# Antibody Fv designs against Photorhabdus laumondii lectin A

Target, lectin A from Photorhabdus laumondii subsp. laumondii: MSDWSGSVPANAENGKSTGLILKQGDTISVVAHGWVKYGRDNVEWAAPDGPVPNNPQPSSIATLVAKIANKKFAIGNGVLHKTVPVDGELILLFNDVPGTFGDNSGEFQVEVIIESRYSPLK

Starting Fv, numbered sequentially along each chain: VH: QVQLVQSGAEVKKPGASVKVSCKAFGYMDIDAPMHWVRQAPGQGLEWVGWIIVIIGKKRYAQKFQGRVTMTRDTSISTAYMELSRLRSDDTAVYYCARGEEDDDNNYLYYWGQGTMVTVSS VL: DIQMTQSPSSVSASVGDRVTIACQASQSVDDKLNWYQQRPGKAPQLLIYKASSLASGVPSRFSGSGSGTDFTLTINSLQPEDFATYYCQQYHWSTYTFGGGTKLEIK

Predicted structure:
């Protein structure tokens, strides 16, 4: 019963367009799973939360993010009941360094639910 | 301003390994790749590979696959290149290099001073 | 890996001359090509990025053109400081490849 489900390729530098047009104040939930290669080394695998062991990280590089109005927001393995902070189309992205997406393969499976639409009293 | 400072010259025998370090000073985008480029005496530039220091993602030129290992230590802003099973034709100056501080850093703007590695009997 | 072929391998020229250096990729690299200058005993310095954009502080007598597989660096009105070796470098597919270099010598 998701409003969108699909795959997010790790090599898509512009991300995956969902077609979901969000407004500030909407509430969404996202769940994601799967494995991707973010390079050619046998240890260069990532889950949506980021690189699998041997390189815990303080940044969002090599993680699943949402991009709305060209601003990035953490998703990882998922977020629940999150308020949308800006208007725009929801784009889902494996957040890699520009110019390095060519090494990547695989895709995440992602589901998005729009929990509520912002509708203030008039 | 970014500065890249490399470890000192090395003299090695064939079959040995060498590990060169490159420490970055100043503000740096930690998400950008650090490249290694070598130049044999009187020869042109040869790309060895790159590593993204923060996550350890790396790519090597096909020629060096299996002999080069690039690592890093994020706590001291240092990248490393180790080349194993050295041969006399590995004699070269090894540079670290990286781009500027934005999404268009696919060019090599900051260069280290170079590290001479000499492989001789 | 993409091979980059640079020509000529050397050129002799005089101050004031116009020099053209060519670089050819084995496959299309779109506009993802950079040019570097290297003086003897020094690290390379960026001249041109994205085929035709001048790097900060580079004199306007340098220009780059081309796309796909064929690229050109042009130096108009050579100055004494321009006698150096020039390298092209592609970055299209997450790998980097330099051309063999062109040594520009004073005649």
């Amino acid at each position: 019963m998701s409003d969108w489900s699909g795959s997010v390729p790790a090599n898509a530098e512009n991300g995956k367009s969902t077609g979901l047009i969000l407004k500030q104040g909407d509430t969404i939930s996202v769940v994601a799973h799967g494995w991707v290669k973010y390079g050619r080394d046998n240890v260069e695998w990532a889950a949506p939360d980021g690189p699998v062991p041997n390189n815990p990280q303080p940044s969002s590089i090599a993680t699943l993010v949402a991009k709305i109005a060209n601003k990035k927001f953490a998703i990882g393995n998922g977020v629940l009941h999150k308020t949308v902070p800006v208007d725009g189309e929801l784009i889902l992205l494996f957040n890699d360094v520009p110019g390095t997406f060519g090494d990547n393969s695989g895709e995440f499976q992602v589901e998005v639910i729009i929990e509520s639409r912002y509708s203030p009293l008039k | 301003q970014v500065q890249l400072v490399q470890s000192g010259a090395e003299v090695k025998k064939p079959g040995a390994s060498v590990k060169v370090s490159c420490k970055a000073f100043g503000y740096m985008d930690i998400d950008a790749p650090m490249h290694w480029v070598r130049q044999a005496p009187g020869q042109g530039l040869e790309w060895v590979g790159w590593i993204i220091v923060i996550i350890g993602k790396k790519r090597y030129a096909q020629k060096f696959q299996g002999r080069v290992t690039m690592t890093r230590d994020t706590s001291i802003s240092t990248a490393y290149m180790e080349l194993s099973r050295l041969r006399s034709d590995d004699t070269a100056v090894y540079y670290c290099a990286r781009g500027e501080e934005d999404d268009d850093n696919n060019y090599l703007y900051y260069w280290g001073q170079g590290t001479m590695v000499t492989v001789s009997s | 890996d993409i091979q980059m072929t640079q020509s000529p391998s050397s050129v002799s020229a005089s101050v004031g001359d116009r020099v053209t250096i060519a670089c050819q990729a084995s496959q299309s690299v779109d506009d993802k090509l950079n040019w570097y200058q290297q003086r003897p005993g020094k690290a390379p310095q960026l001249l041109i990025y994205k085929a035709s954009s001048l790097a900060s502080g580079v004199p306007s007598r340098f220009s780059g053109s081309g796309s796909g597989t064929d690229f050109t660096l042009t130096i108009n009105s050579l100055q004494p400081e321009d006698f150096a070796t020039y390298y092209c470098q592609q970055y299209h597919w997450s790998t980097y490849t330099f051309g063999g270099g062109t040594k520009l010598e004073i005649k």

All structures and binding outcomes here are computational predictions, and none has been measured.

## CDR-H2 and the target loop around V97

The first design makes the mutation VH I52L, where isoleucine rests against target V97. Predicted binding is weaker than for the starting Fv, which remains the working design. No reliable pose emerges, so contacts cannot explain why this small change in branching matters.

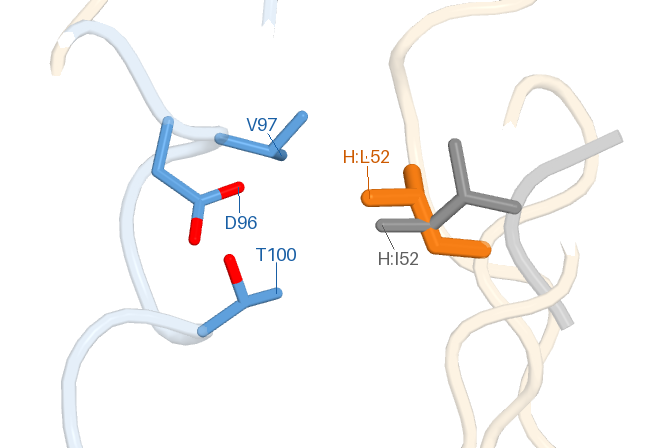
VH I52L near target D96, V97 and T100, with the old side chain gray, the new one orange and target residues blue. Throughout, dashed lines are the polar contacts of just the one model drawn; the discussion ignores those that don't recur across predictions.

The next design combines VH I52L, G56V and K57R. VH I52 touches target V97, and VH G56 grazes target E44. VH K57 forms a salt bridge with target D96 and hydrogen bonds to target Y38, T100 and N104.

Predicted affinity is about the same, and the mutations are not kept. In a shifted pose, VH L52 still meets target V97, VH V56 brushes target N54, and VH R57 pairs with target D96 and D103. VH K58 loses its salt bridges while others form elsewhere, so gains and losses may cancel.

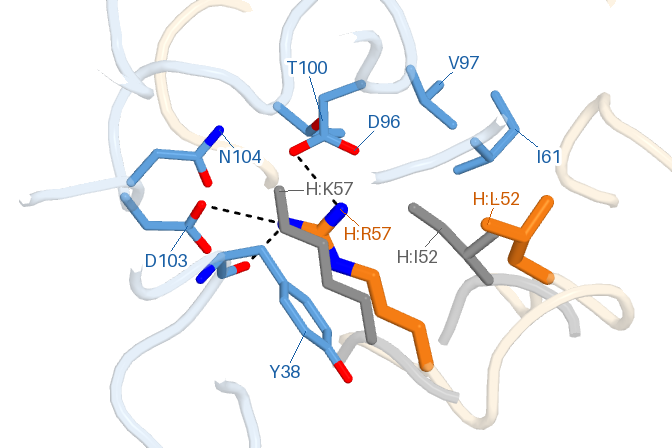
VH K57R and I52L with target Y38, I61, D96, V97, T100, D103 and N104.

## CDR-H3, CDR-L3 and CDR-H1

VH N106W comes with VL S94T. VH N106 lightly contacts target P98 and G99, while VL S94 lies against target T100 and hydrogen bonds to the target backbone at G99 and G102. Predicted affinity decreases, and both are dropped. The model gives no trustworthy pose. Larger side chains might crowd this loop, but neither mutation can be singled out.

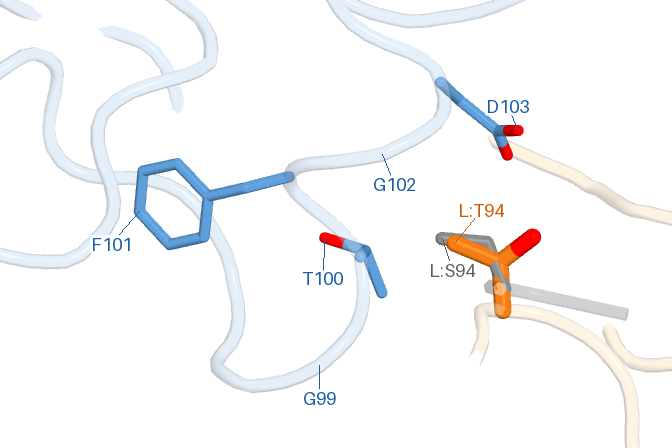
VL S94T beside target G99 through D103.

Next are VH P33L and D104P. VH P33 contacts target V97, and VH D104 has no stable partner on the target. Predicted binding is stronger, and this becomes the working design. VH L33 keeps the contact with target V97, VH P104 makes no lasting contact, and VH I54 now reaches target Q57. Leucine may suit the nonpolar valine, or proline may stiffen CDR-H3; their contributions are not separated.

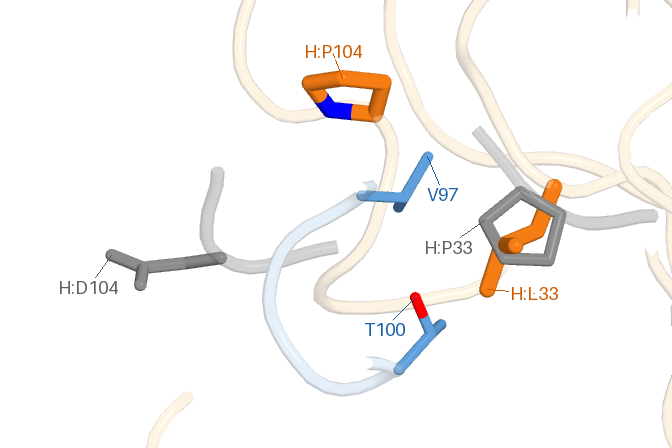
VH P33L and D104P with target V97 and T100.

## VH residues around the CDR-H1 and CDR-H2 contacts

VH W50Y replaces a tryptophan that sits against target T100. Predicted affinity decreases slightly, so tryptophan stays. Tyrosine only skims target T100 and D103, and VH L33 loses target V97. The smaller ring probably fills this space less well.

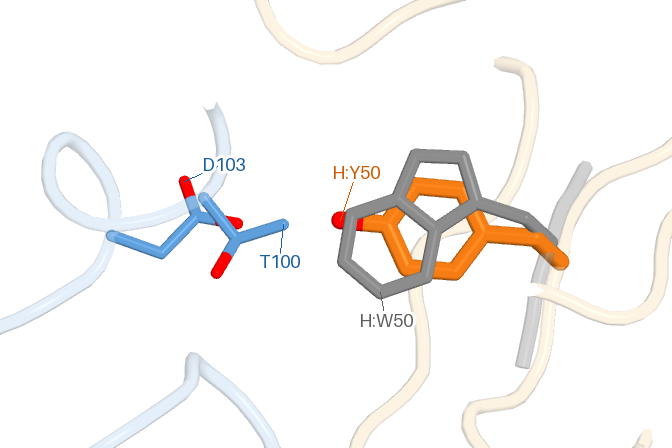
VH W50Y near target T100 and D103.

VH M28N and V53P change two residues with no persistent target contact. Predicted binding is essentially unchanged, and neither is retained. The new residues also stay out of contact. VH I54 gains target P58, but VH D31 loses target S59 and I61, and VH L33 loses target V97. The loops appear to rearrange without net benefit.

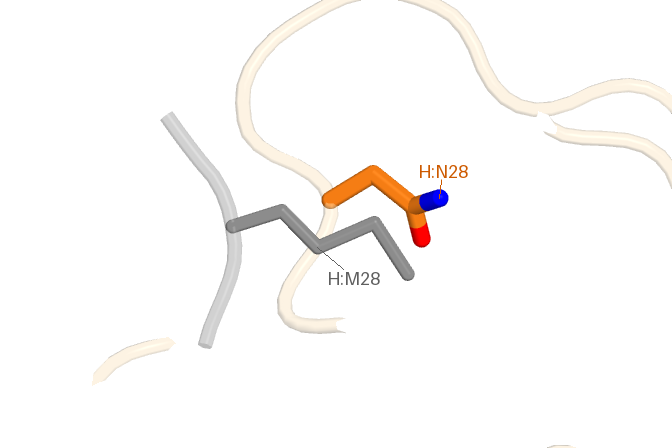
VH M28N, with no target residue close enough to draw.

Another design joins VH I30L with VL S53T and A55Q, all at positions without a steady hold on the target. Predicted affinity holds level, leaving the working design as it is. VH L30 grazes target Q57, and the CDR-L2 residues remain uninvolved. VH T74 gains a hydrogen bond to target Q57, perhaps offset by contacts lost at VH D31 and L33.

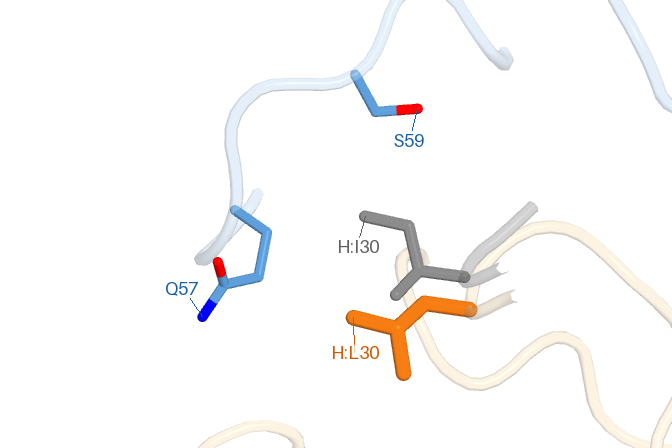
VH I30L with target Q57 and S59.

## CDR-H2 at target D96 and D103

VH K57H replaces the lysine that pairs with target D96, lies along target Y38 and G39, and hydrogen bonds to target Y38, T100 and N104. Predicted binding is far weaker, and lysine stays. There is no dependable pose to inspect. Histidine is shorter and mostly neutral, so it probably cannot supply the reach and positive charge that both lysine and arginine bring to target D96.

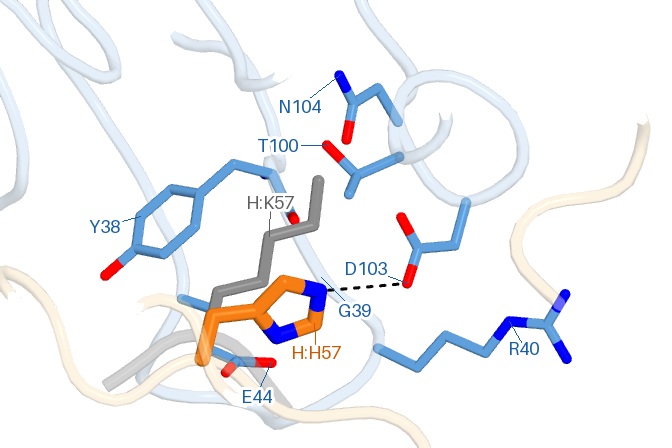
VH K57H among target Y38, G39, R40, E44, T100, D103 and N104.

VH R59H changes an arginine that forms a salt bridge with target D103 and rests close to the positively charged target R40. Predicted affinity increases, and the mutation enters the working design. Histidine touches both target residues and hydrogen bonds to the aspartate. It likely eases charge repulsion while preserving a polar link.

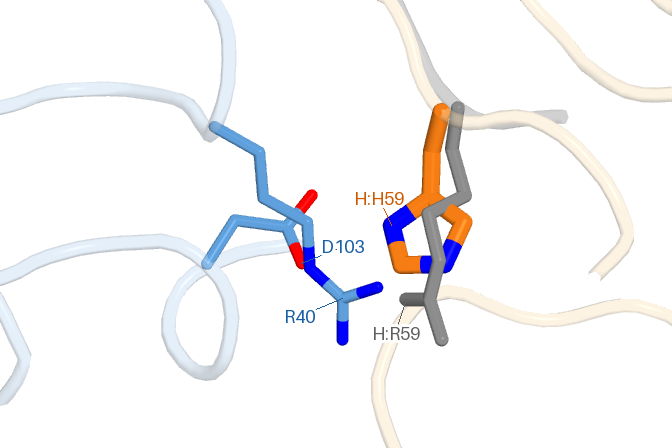
VH R59H with target R40 and D103.

## Around the target loop from V97 to D103

VH L33R replaces a leucine that now contacts target V97 and T100. There is little change in predicted binding, and leucine is kept. Arginine holds target T100 but gives up target V97. New contacts may compensate: VH I54 and I55 meet target P56, and VL S94 hydrogen bonds to target D103.

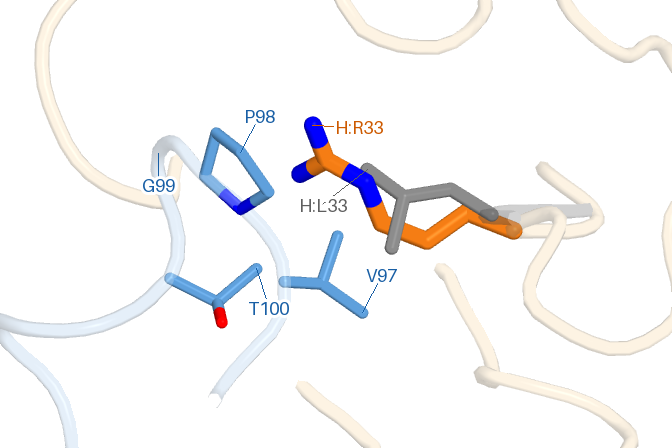
VH L33R beside target V97, P98, G99 and T100.

VH H59R is paired with VL S94G. The histidine contacts target R40 and D103, and the serine hydrogen bonds to the backbone of target G99. Predicted affinity stays about the same, so the working design stands.

Arginine brings back both the salt bridge and the like-charge contact, while glycine scarcely reaches target G99. Added contacts from VH I30, I54 and I55 to target Q57, P56 and A62, respectively, may mask these costs.

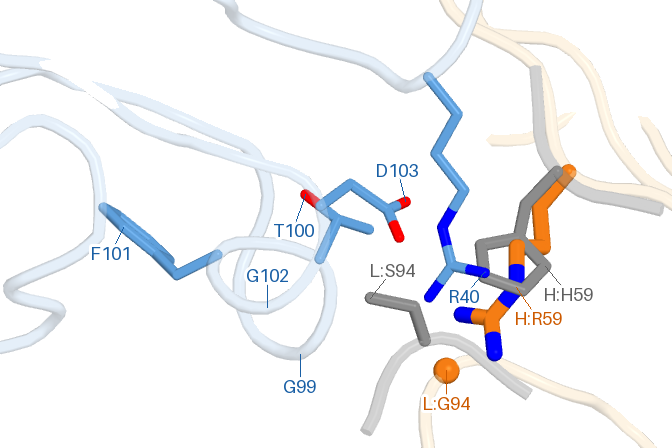
VH H59R and VL S94G with target R40 and G99 through D103.

## Around target Q57, D41 and E44

The next design carries VH I54A, VH D102L and VL W93S. VH I54 leans on target Q57 and P58, while the other two have no consistent contact. Predicted binding is stronger, and all three join the working design.

VH A54 only brushes target Q57 and S59, VL S93 grazes target G99, and VL S94 gains a hydrogen bond to target D103. Less bulk may let the loops settle more favorably, but no single mutation can take the credit.

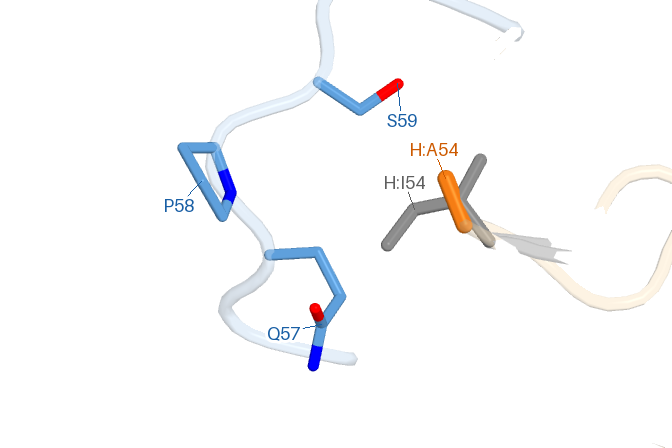
VH I54A near target Q57, P58 and S59.

VH K58Y changes a lysine that forms salt bridges with target D41 and E44 and bonds to the latter through its backbone. Predicted affinity decreases sharply, and the mutation is discarded. Tyrosine offers only a hydrogen bond to target D41, and neighboring VH K57 loses its bond to the backbone of target Y38. A neutral ring is probably a poor substitute for a positive charge beside two carboxylates.

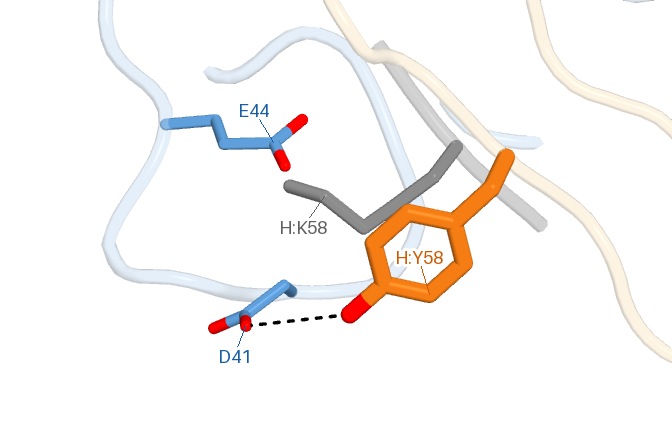
VH K58Y with target D41 and E44.

VH I30L now appears alone, replacing an isoleucine with no regular target contact. Predicted binding is slightly stronger, and the working design takes the leucine. It settles against target Q57, suggesting that its branching gives a more useful reach. The earlier combination containing this mutation shows only a faint contact and no gain, so the benefit may depend on context.

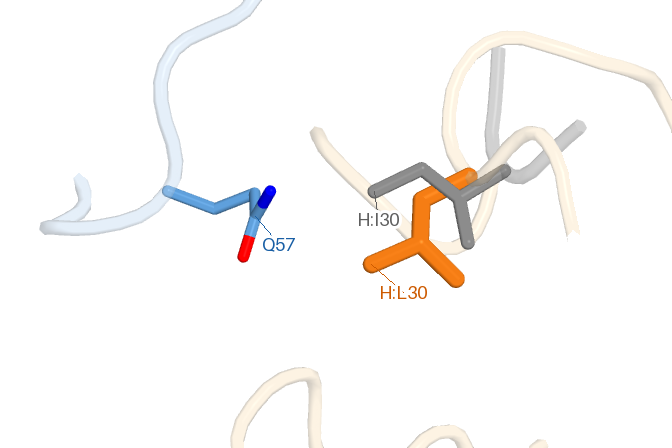
VH I30L beside target Q57.

## CDR-H2 and CDR-L3 at target D103

This design combines VH H59R with VL S53T and S94G. VH H59 and VL S94 both hydrogen bond to target D103, VL S94 also bonds to target G99, and VL S53 has no steady partner. Predicted affinity decreases, and none is carried forward.

Arginine pairs with target D103 but again sits near target R40. Glycine retains only the backbone bond to target G99, and VL T53 stays out of contact. Serine makes more hydrogen bonds in this working design than when it was previously swapped for glycine, which may explain the greater cost, though the mutations are not isolated.

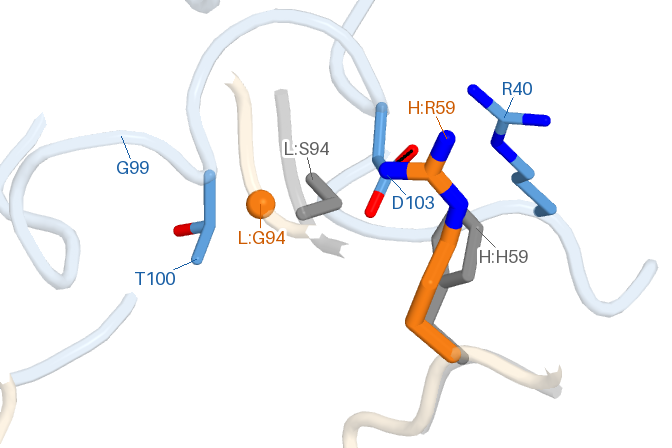
VH H59R and VL S94G with target R40, G99, T100 and D103.

## The whole interface

The best design carries VH I30L, P33L, I54A, R59H, D102L and D104P, plus VL W93S. Its predicted binding is far stronger than that of the starting Fv, and its interface is modelled with confidence.

Final sequence: VH: QVQLVQSGAEVKKPGASVKVSCKAFGYMDLDALMHWVRQAPGQGLEWVGWIIVAIGKKHYAQKFQGRVTMTRDTSISTAYMELSRLRSDDTAVYYCARGEELDPNNYLYYWGQGTMVTVSS VL: DIQMTQSPSSVSASVGDRVTIACQASQSVDDKLNWYQQRPGKAPQLLIYKASSLASGVPSRFSGSGSGTDFTLTINSLQPEDFATYYCQQYHSSTYTFGGGTKLEIK

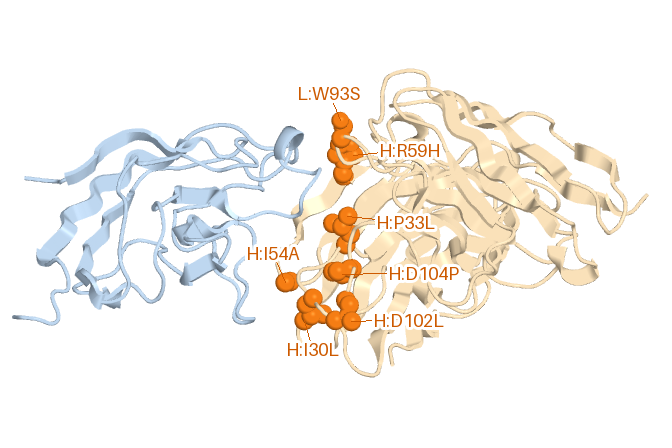
The final complex, with the target pale blue, the binder pale orange and side chains that differ from the start as orange spheres.

The predictions favor long, positively charged side chains at VH 57, facing target D96, and at VH 58, facing target D41 and E44. At VH 59 they lean toward histidine, which can bond to target D103 without placing a full positive charge beside target R40. Serine suits VL 94, where it links target G99 and D103.

Around these polar contacts, the models favor nonpolar side chains: VH W50 against target T100, VH L33 against target V97, VH I55 against target Y38, P51 and I61, and, modestly, VH L30 against target Q57. VH P33L with D104P, and VH I54A and D102L with VL W93S, are supported only as groups.

The predictions argue most strongly against losing the charge at VH 57 or 58. They also disfavor a smaller ring at VH 50, VH I52L on its own, and enlarging VH 106 and VL 94 together.